# Side-chain requirements of a nanobody against a PepSY domain-containing protein

A helical surface that mixes charged, polar and hydrophobic side chains poses a chemical problem: a binder has to cover the nonpolar atoms while leaving the polar groups either paired or open to water. The site examined here, on a PepSY domain-containing protein from Alteromonadaceae, was such a surface, flanked by loops. All structures were computed, so every effect on binding is a prediction and not a measurement.

Target sequence: MKIILRTLLLIAYIGQGAAIAHQDHNEITSETALGIANKFVQQLTFKDFGYEVGQLNESWKSLTEANFSVIEVLEKSFIVSAANSSTNTVIYFEIAKNGSVLSVNASK

Starting nanobody (VHH): QVQLVESGGGLAKPGGSLRLSCVATGTISDILTMGWYRQAPGKDRELVAEIASLGFKYYADSVKGRFTISRDDAKNAVYLQMSDLKSEDTAVYYCNIADILDRDGGFDLEYYWGQGTRVTVSS

Predicted starting complex, target first:
Amino acid sequence: MKIILRTLLLIAYIGQGAAIAHQDHNEITSETALGIANKFVQQLTFKDFGYEVGQLNESWKSLTEANFSVIEVLEKSFIVSAANSSTNTVIYFEIAKNGSVLSVNASK
Amino acid sequence: QVQLVESGGGLAKPGGSLRLSCVATGTISDILTMGWYRQAPGKDRELVAEIASLGFKYYADSVKGRFTISRDDAKNAVYLQMSDLKSEDTAVYYCNIADILDRDGGFDLEYYWGQGTRVTVSS
Repeated sequence: MKIILRTLLLIAYIGQGAAIAHQDHNEITSETALGIANKFVQQLTFKDFGYEVGQLNESWKSLTEANFSVIEVLEKSFIVSAANSSTNTVIYFEIAKNGSVLSVNASK
Repeated sequence: QVQLVESGGGLAKPGGSLRLSCVATGTISDILTMGWYRQAPGKDRELVAEIASLGFKYYADSVKGRFTISRDDAKNAVYLQMSDLKSEDTAVYYCNIADILDRDGGFDLEYYWGQGTRVTVSS
């Protein structure tokens, strides 16, 4: 009984106000996705996290704003490219709208 | 815990300028983005400007060319230089940060909000 009442109150509360607050605060911007990609490139130079690309070499530490682009905005994620001009290689991040890095691949 | 302290709000005339400041203190891991939201009376809160690491910047269309966002990572601070102020800029301005928590090879984001600083633009 208490669990059911608690659930009903939560649903009613969420239904009245949650739609406005939820839409404004739970999704990252494209600019945040670019920032995530940069931070993750840096971490990938220190170790292998199990993604397809493995550990990145030292030349990936020097990327700038110009090296990152949002390639596509999907319903639930962003596709972000990171281009290494020193090696002429590109890697691709899929980043969920909540900021989680879903994949890091050598091809889109 | 992280605390955000905004300052620099106040009263301005149309065409005037104000500079908002926000400093983050506490148990900060790695700040990804810092930004400013505003809420005018009777309106929804809106994103005004945001700056990510490496300096990727976003501005709402209503403030482009008039407002400039910047950050100082050494101080964990974000600034909003507001120029050519208009009456429609009247609002409570909220500082926001997204802090990265690195868990198991992924990123978790934690969001923190300031209490707000009031900006009033009137003749």

Numbering runs sequentially along each chain and follows no antibody scheme. In the starting model, all three binding loops (CDR1 to CDR3) met the target's helical stretch from Glu31 to Gln43. Every substitution was made in the binder, and each mutant was built on and compared with the best design so far.

## Ser53His

Ser53His in CDR2 was predicted to diminish binding. The serine had only grazed target Gly35, Asn38 and Lys39, and the mutant could not be placed reliably on the target. A larger ring may have been hard to accommodate beside the helix in this sequence context.

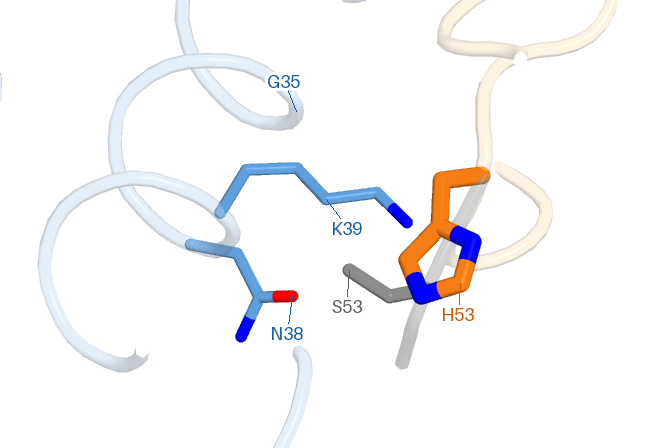
Ser53His beside target Gly35, Asn38 and Lys39, with the old side chain in gray, the new one in orange and target residues in blue. In every panel, a dashed line is a polar contact in that particular model; the description keeps to bonds found in a majority of the models.

## Tyr111His

Tyr111His in CDR3 was expected to reduce affinity. The tyrosine had made marginal contact with target Ile28, and the histidine mutant had no well-defined binding mode. So light a contact did not explain the loss.

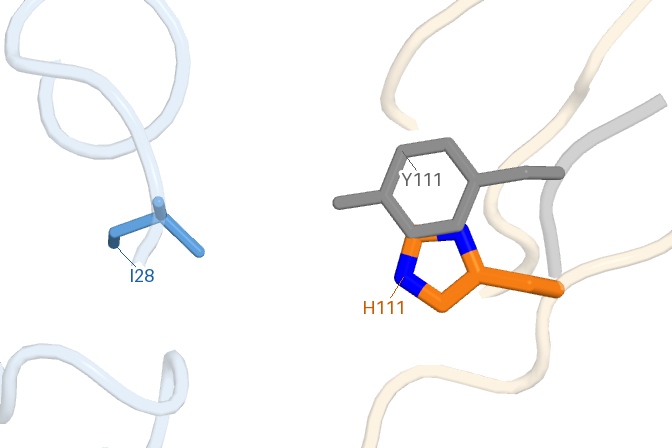
Tyr111His near target Ile28.

## Asp30His

Asp30His in CDR1 was predicted to be damaging. The aspartate had rested against target Lys39 and formed a salt bridge with it. Histidine is mostly uncharged at neutral pH, so loss of the charge pair was a likely cause, although the mutant's own contacts were uncertain.

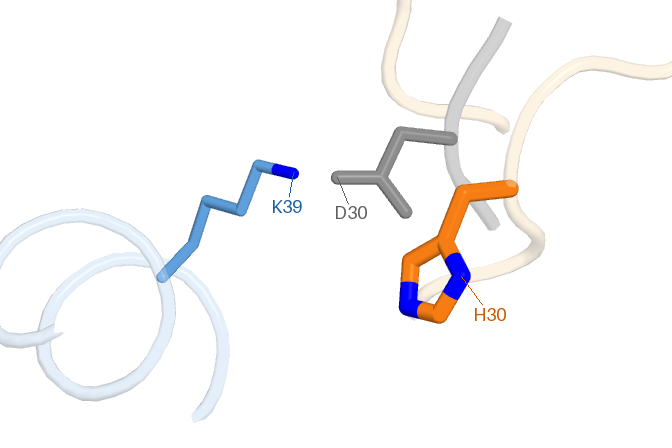
Asp30His next to target Lys39.

## Phe56Ala, Lys57Asn and Gly105Tyr

Together, Phe56Ala, Lys57Asn and Gly105Tyr were predicted to diminish binding. In CDR2, Phe56 had covered target Glu31, Leu34 and Glu65, while Lys57 had just reached Glu31. In CDR3, Gly105 had skimmed target Phe40, Phe49 and Tyr51. Removing the phenyl ring plausibly cost packing, but no dependable complex emerged and the three effects could not be separated.

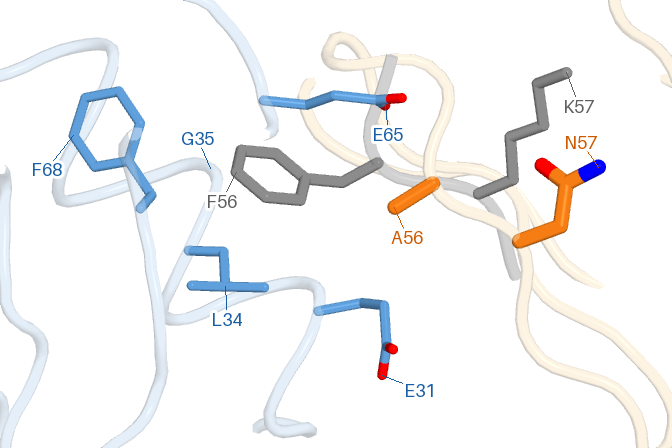
Phe56Ala and Lys57Asn with target Glu31, Leu34, Gly35, Glu65 and Phe68.

## Gly106Arg

Gly106Arg was expected to reduce affinity sharply. This CDR3 glycine had lightly touched target Phe40, and the arginine's position could not be established. The loop may need a residue without a side chain here, either for space or for the backbone angles that glycine allows.

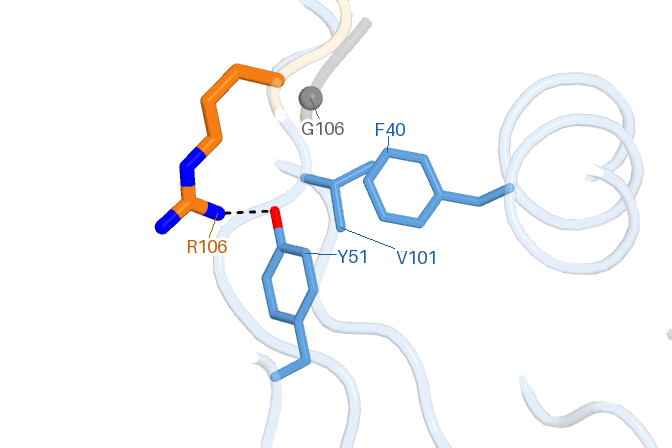
Gly106Arg with target Phe40, Tyr51 and Val101.

## Gly55Ser, Ile100Leu and Gly106Ser

The combination of Gly55Ser, Ile100Leu and Gly106Ser was predicted to be damaging. Binder Ile100 in CDR3 had lain against target Lys39, while the glycines at 55 and 106 had brushed target Glu65 and Phe40, respectively. The mutant's orientation was uncertain. Replacing two glycines may have strained the loops, but no single substitution could be blamed.

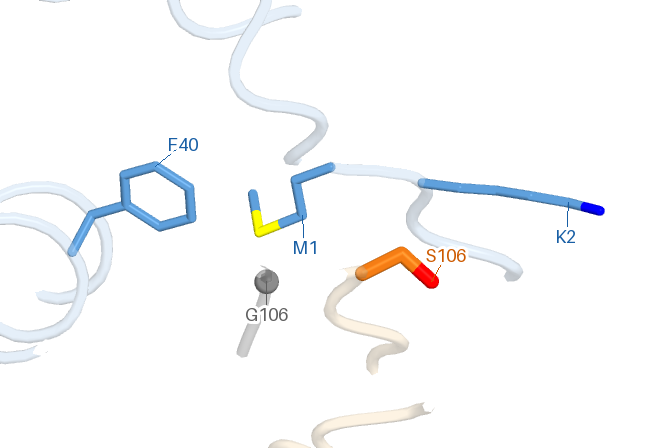
Gly106Ser with target Met1, Lys2 and Phe40.

## Leu54Val

Leu54Val in CDR2 was predicted to diminish binding. The leucine had packed against target Asn38 and Phe68, and no trustworthy arrangement was found for the mutant. Valine is also hydrophobic, but it is shorter and branches closer to the backbone, which suggested that reach and shape mattered.

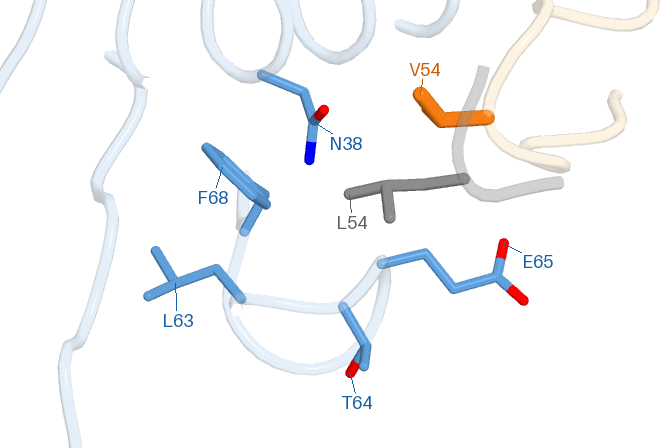
Leu54Val among target Asn38, Leu63, Thr64, Glu65 and Phe68.

## Leu32His, Leu54Arg and Gly105Ile

The mutant carrying Leu32His, Leu54Arg and Gly105Ile was predicted to be severely damaged in binding. Leu32 in CDR1 had covered target Gly35 and Ile36, binder Leu54 had met target Asn38 and Phe68, and binder Gly105 had skimmed the target's aromatic patch of Phe40, Phe49 and Tyr51. Making two hydrophobic contacts polar may have been responsible, though the new contacts were unresolved and the effects confounded.

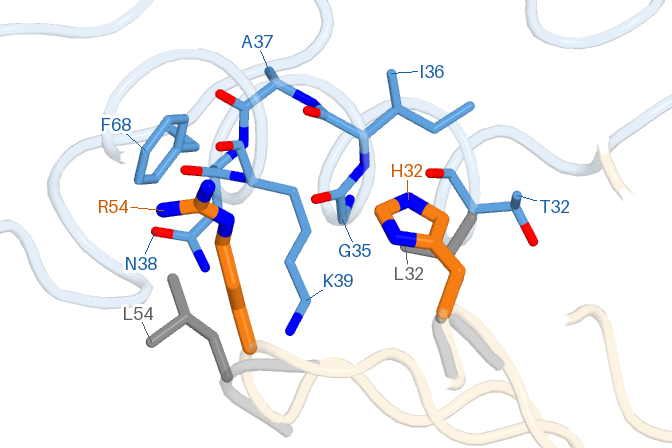
Leu54Arg and Leu32His, overlaid on the earlier design's pose, with target Thr32, Gly35, Ile36, Ala37, Asn38, Lys39 and Phe68.

## Gly55Glu

Gly55Glu in CDR2 was expected to reduce affinity, so the starting sequence remained the best design so far. The glycine had been at the edge of contact with target Glu65, and the mutant gave no reliable geometry. Repulsion between carboxylates or lost backbone freedom could account for the result.

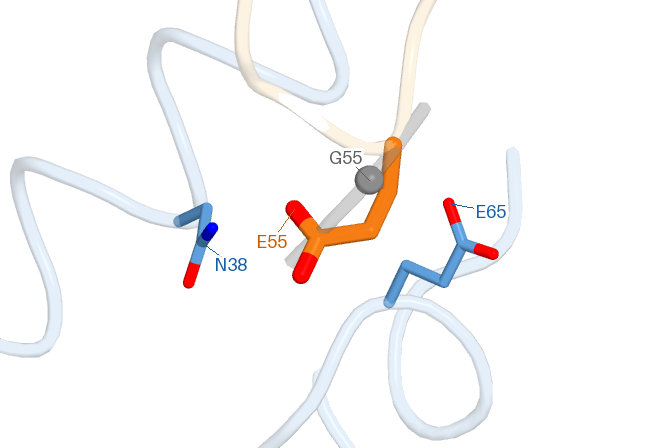
Gly55Glu near target Asn38 and Glu65.

## Gly105Pro

Gly105Pro was predicted to be advantageous and was carried forward. Where glycine had scarcely reached target Phe40, Phe49 and Tyr51, proline packed against all three. Its ring offers a compact nonpolar surface to aromatic side chains and restricts the backbone, and both properties may have helped.

The binder also shifted. Its Asp104 gained a salt bridge to target Lys47 and contact with Phe49, and its Gly106 backbone formed a hydrogen bond to target Gln43. Binder Asp30 lost its packing against target Lys39.

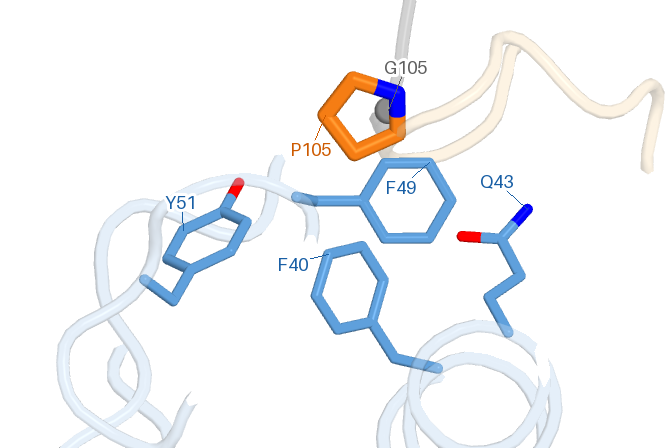
Gly105Pro with target Phe40, Gln43, Phe49 and Tyr51.

## Leu54Glu

Introduced into the Pro105 design, Leu54Glu was predicted to diminish binding greatly. The leucine had sat against target Asn38, Glu65 and Phe68. The mutant could not be positioned with confidence, but a carboxylate would probably be poorly suited to a site bordered by a phenyl ring and another acid.

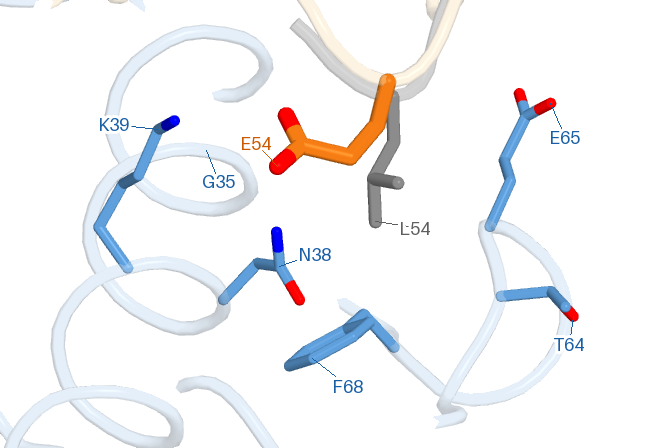
Leu54Glu, overlaid on the earlier design's pose, with target Gly35, Asn38, Lys39, Thr64, Glu65 and Phe68.

## Phe107Tyr

Phe107Tyr in CDR3 was expected to reduce affinity. Phenylalanine had packed against target Ile36, Lys39, Phe40 and Gln43. Tyrosine kept Ile36 and Phe40, added target Val101 and hydrogen-bonded to the backbone of target Gly99, but gave up Lys39 and Gln43.

As the binder moved, its Asp102 gained a salt bridge to target Lys39, while its Leu32, Asp104 and Pro105 lost packing against target Ile36, Phe49 and Phe40, respectively. The new polar bonds apparently did not repay the lost packing.

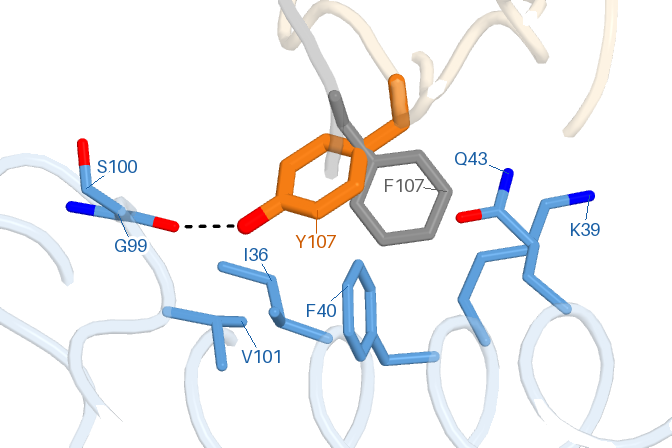
Phe107Tyr with target Ile36, Lys39, Phe40, Gln43, Gly99, Ser100 and Val101.

## Leu54His

Leu54His was predicted to be highly damaging. Leucine's contacts with target Asn38, Glu65 and Phe68 gave way to an ill-defined complex. A flat, polar imidazole was presumably a poor replacement for the branched aliphatic chain.

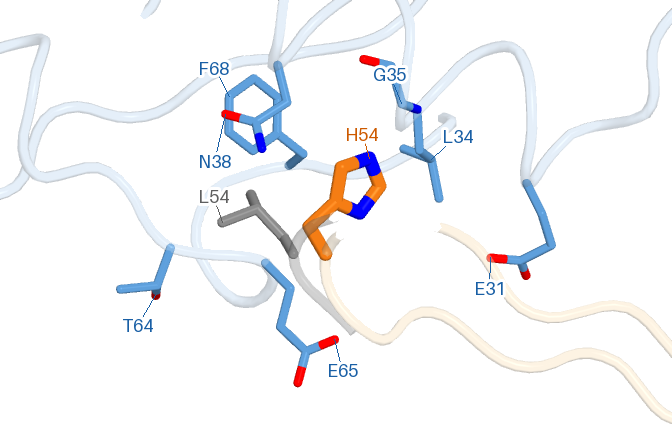
Leu54His with target Glu31, Leu34, Gly35, Asn38, Thr64, Glu65 and Phe68.

## Phe56Leu

Phe56Leu was expected to reduce affinity substantially. The phenyl ring had spanned target Glu31, Leu34, Glu65 and Phe68, whereas the leucine mutant had no convincing placement. Hydrophobicity alone appeared insufficient, and the position probably required the breadth of an aromatic ring.

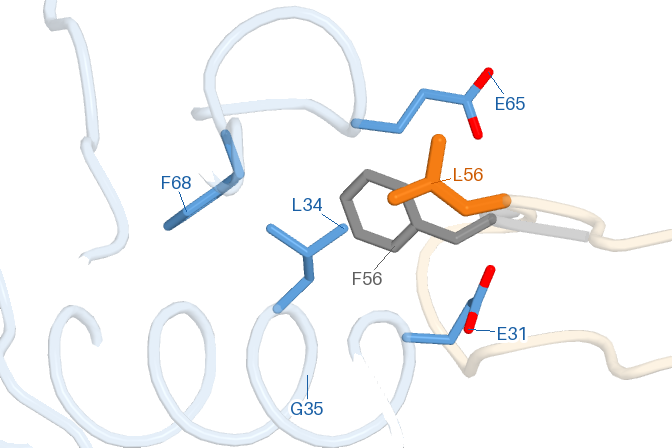
Phe56Leu with target Glu31, Leu34, Gly35, Glu65 and Phe68.

## Leu54Thr

Leu54Thr was predicted to diminish binding markedly. The model left open what replaced leucine's packing against target Asn38, Glu65 and Phe68. Threonine is short like valine and also polar, so it probably lacked both the reach and the nonpolar surface suited to this site.

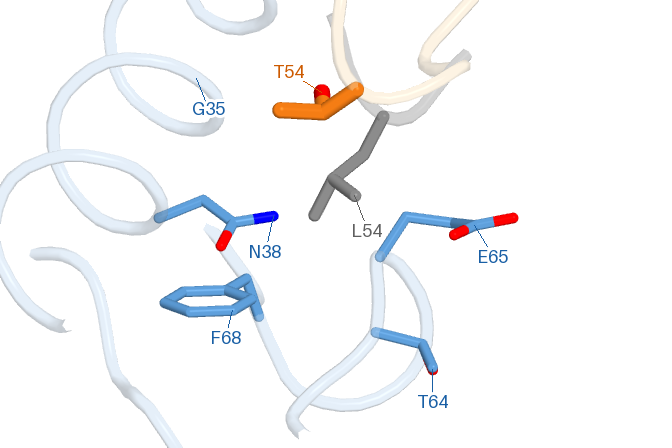
Leu54Thr with target Gly35, Asn38, Thr64, Glu65 and Phe68.

## Leu109Tyr

Leu109Tyr in CDR3 was predicted to boost binding strongly, and it joined Pro105 in the best design so far. Leucine had made only glancing contact with target Ile28, Ile36, Asn98 and Gly99. Tyrosine packed against Ile36 and Gly99 and hydrogen-bonded to the Gly99 backbone.

In the shifted complex, binder Asp30 regained packing against target Lys39, and binder Ser53 formed hydrogen bonds to target Asn38 and the Gly35 backbone. Binder Pro105 lost its packing against target Phe40, and binder Gly106 its bond to target Gln43. Tyrosine had reached the same Gly99 backbone from position 107, but at 109 it replaced a loosely engaged residue, which may explain the opposite outcomes.

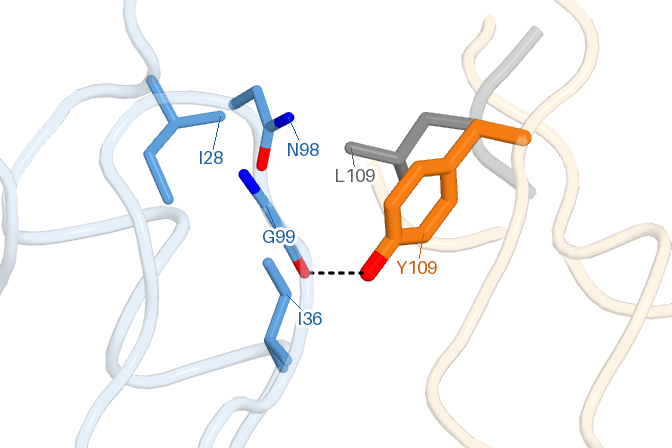
Leu109Tyr with target Ile28, Ile36, Asn98 and Gly99.

## Ser53His, Ala98Ile and Ile100Leu

Jointly, Ser53His, Ala98Ile and Ile100Leu were expected to enhance affinity, and all three were retained. His53 kept a hydrogen bond to target Asn38, lost the one to Gly35, and extended its packing from Lys39 to Gly35 and Asn38. In CDR3, Ile98 just reached target Thr32, where alanine had made no steady contact, and Leu100 lay against target Lys39 as isoleucine had.

The binder shifted again. Its Leu32 gained packing against target Thr32, and its Thr33 exchanged packing for a hydrogen bond to that residue. Binder Glu50 took over from Tyr58 in packing against target Thr29, and binder Asp30 lost its packing against target Lys39.

Ser53His alone had been unfavorable in the starting design, and Ile100Leu had been part of an unfavorable combination. The effect of histidine may therefore have depended on the surrounding sequence, and the gain could not be assigned to any one substitution.

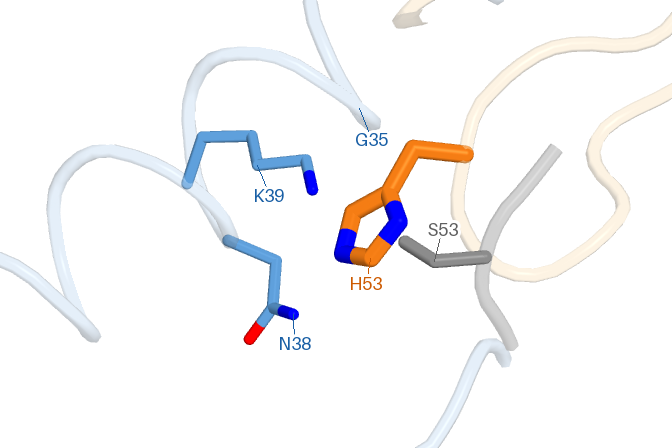
Ser53His with target Gly35, Asn38 and Lys39.

## Ala52Tyr

Ala52Tyr in CDR2 was predicted to be very damaging and was not kept. The alanine had made faint contact with target Glu31 and Thr32, and the mutant's binding mode was indeterminate. There was probably too little room for a phenol ring so near the helix.

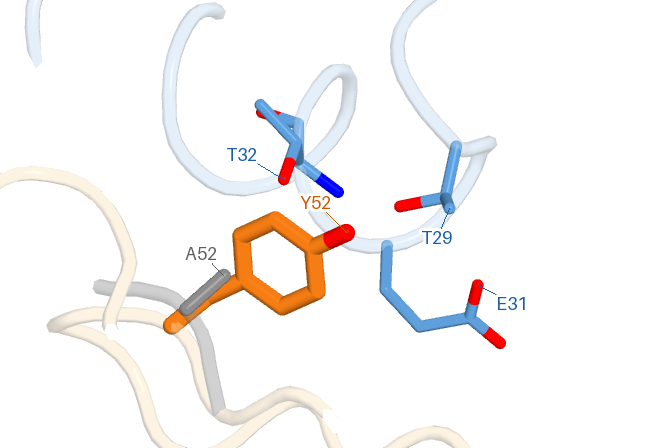
Ala52Tyr, overlaid on the earlier design's pose, with target Thr29, Glu31 and Thr32.

## The resulting design

The best design overall carried Ser53His, Ala98Ile, Ile100Leu, Gly105Pro and Leu109Tyr. Its interface was modeled with confidence, and it was predicted to bind far better than the starting nanobody.

Final sequence: QVQLVESGGGLAKPGGSLRLSCVATGTISDILTMGWYRQAPGKDRELVAEIAHLGFKYYADSVKGRFTISRDDAKNAVYLQMSDLKSEDTAVYYCNIIDLLDRDPGFDYEYYWGQGTRVTVSS

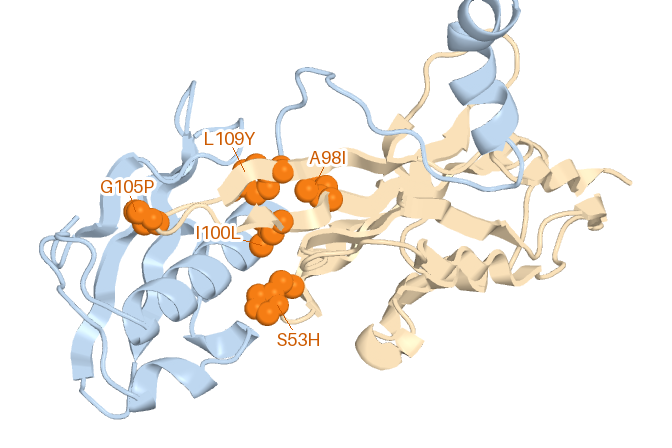
The whole final complex, with the target in pale blue, the binder in pale orange and side chains that differ from the start as orange spheres.

## What the target wants from a binder

In CDR2, the predictions favored closely fitted hydrophobic side chains: leucine at 54 against target Asn38 and Phe68, and phenylalanine at 56 across target Glu31, Leu34, Glu65 and Phe68. In CDR3, they favored proline at 105 on the target's aromatic patch, phenylalanine at 107 against target Ile36, Lys39, Phe40 and Gln43, and tyrosine at 109 reaching the backbone of target Gly99.

Around this packing, the models paired the target's polar groups. Target Lys39 formed a salt bridge with binder Asp30, and target Asn38 a hydrogen bond with binder His53. Binder Thr33, Glu50 and Asp104 supplied further hydrogen bonds, though these positions were never varied.

The predictions argued against shorter, polar or charged residues at binder position 54, loss of the ring at 56, loss of the acid at 30, an added hydroxyl at 107 and histidine at 111. They also favored keeping binder Ala52, Gly55 and Gly106 small, since a light contact did not reliably signal room for a larger side chain.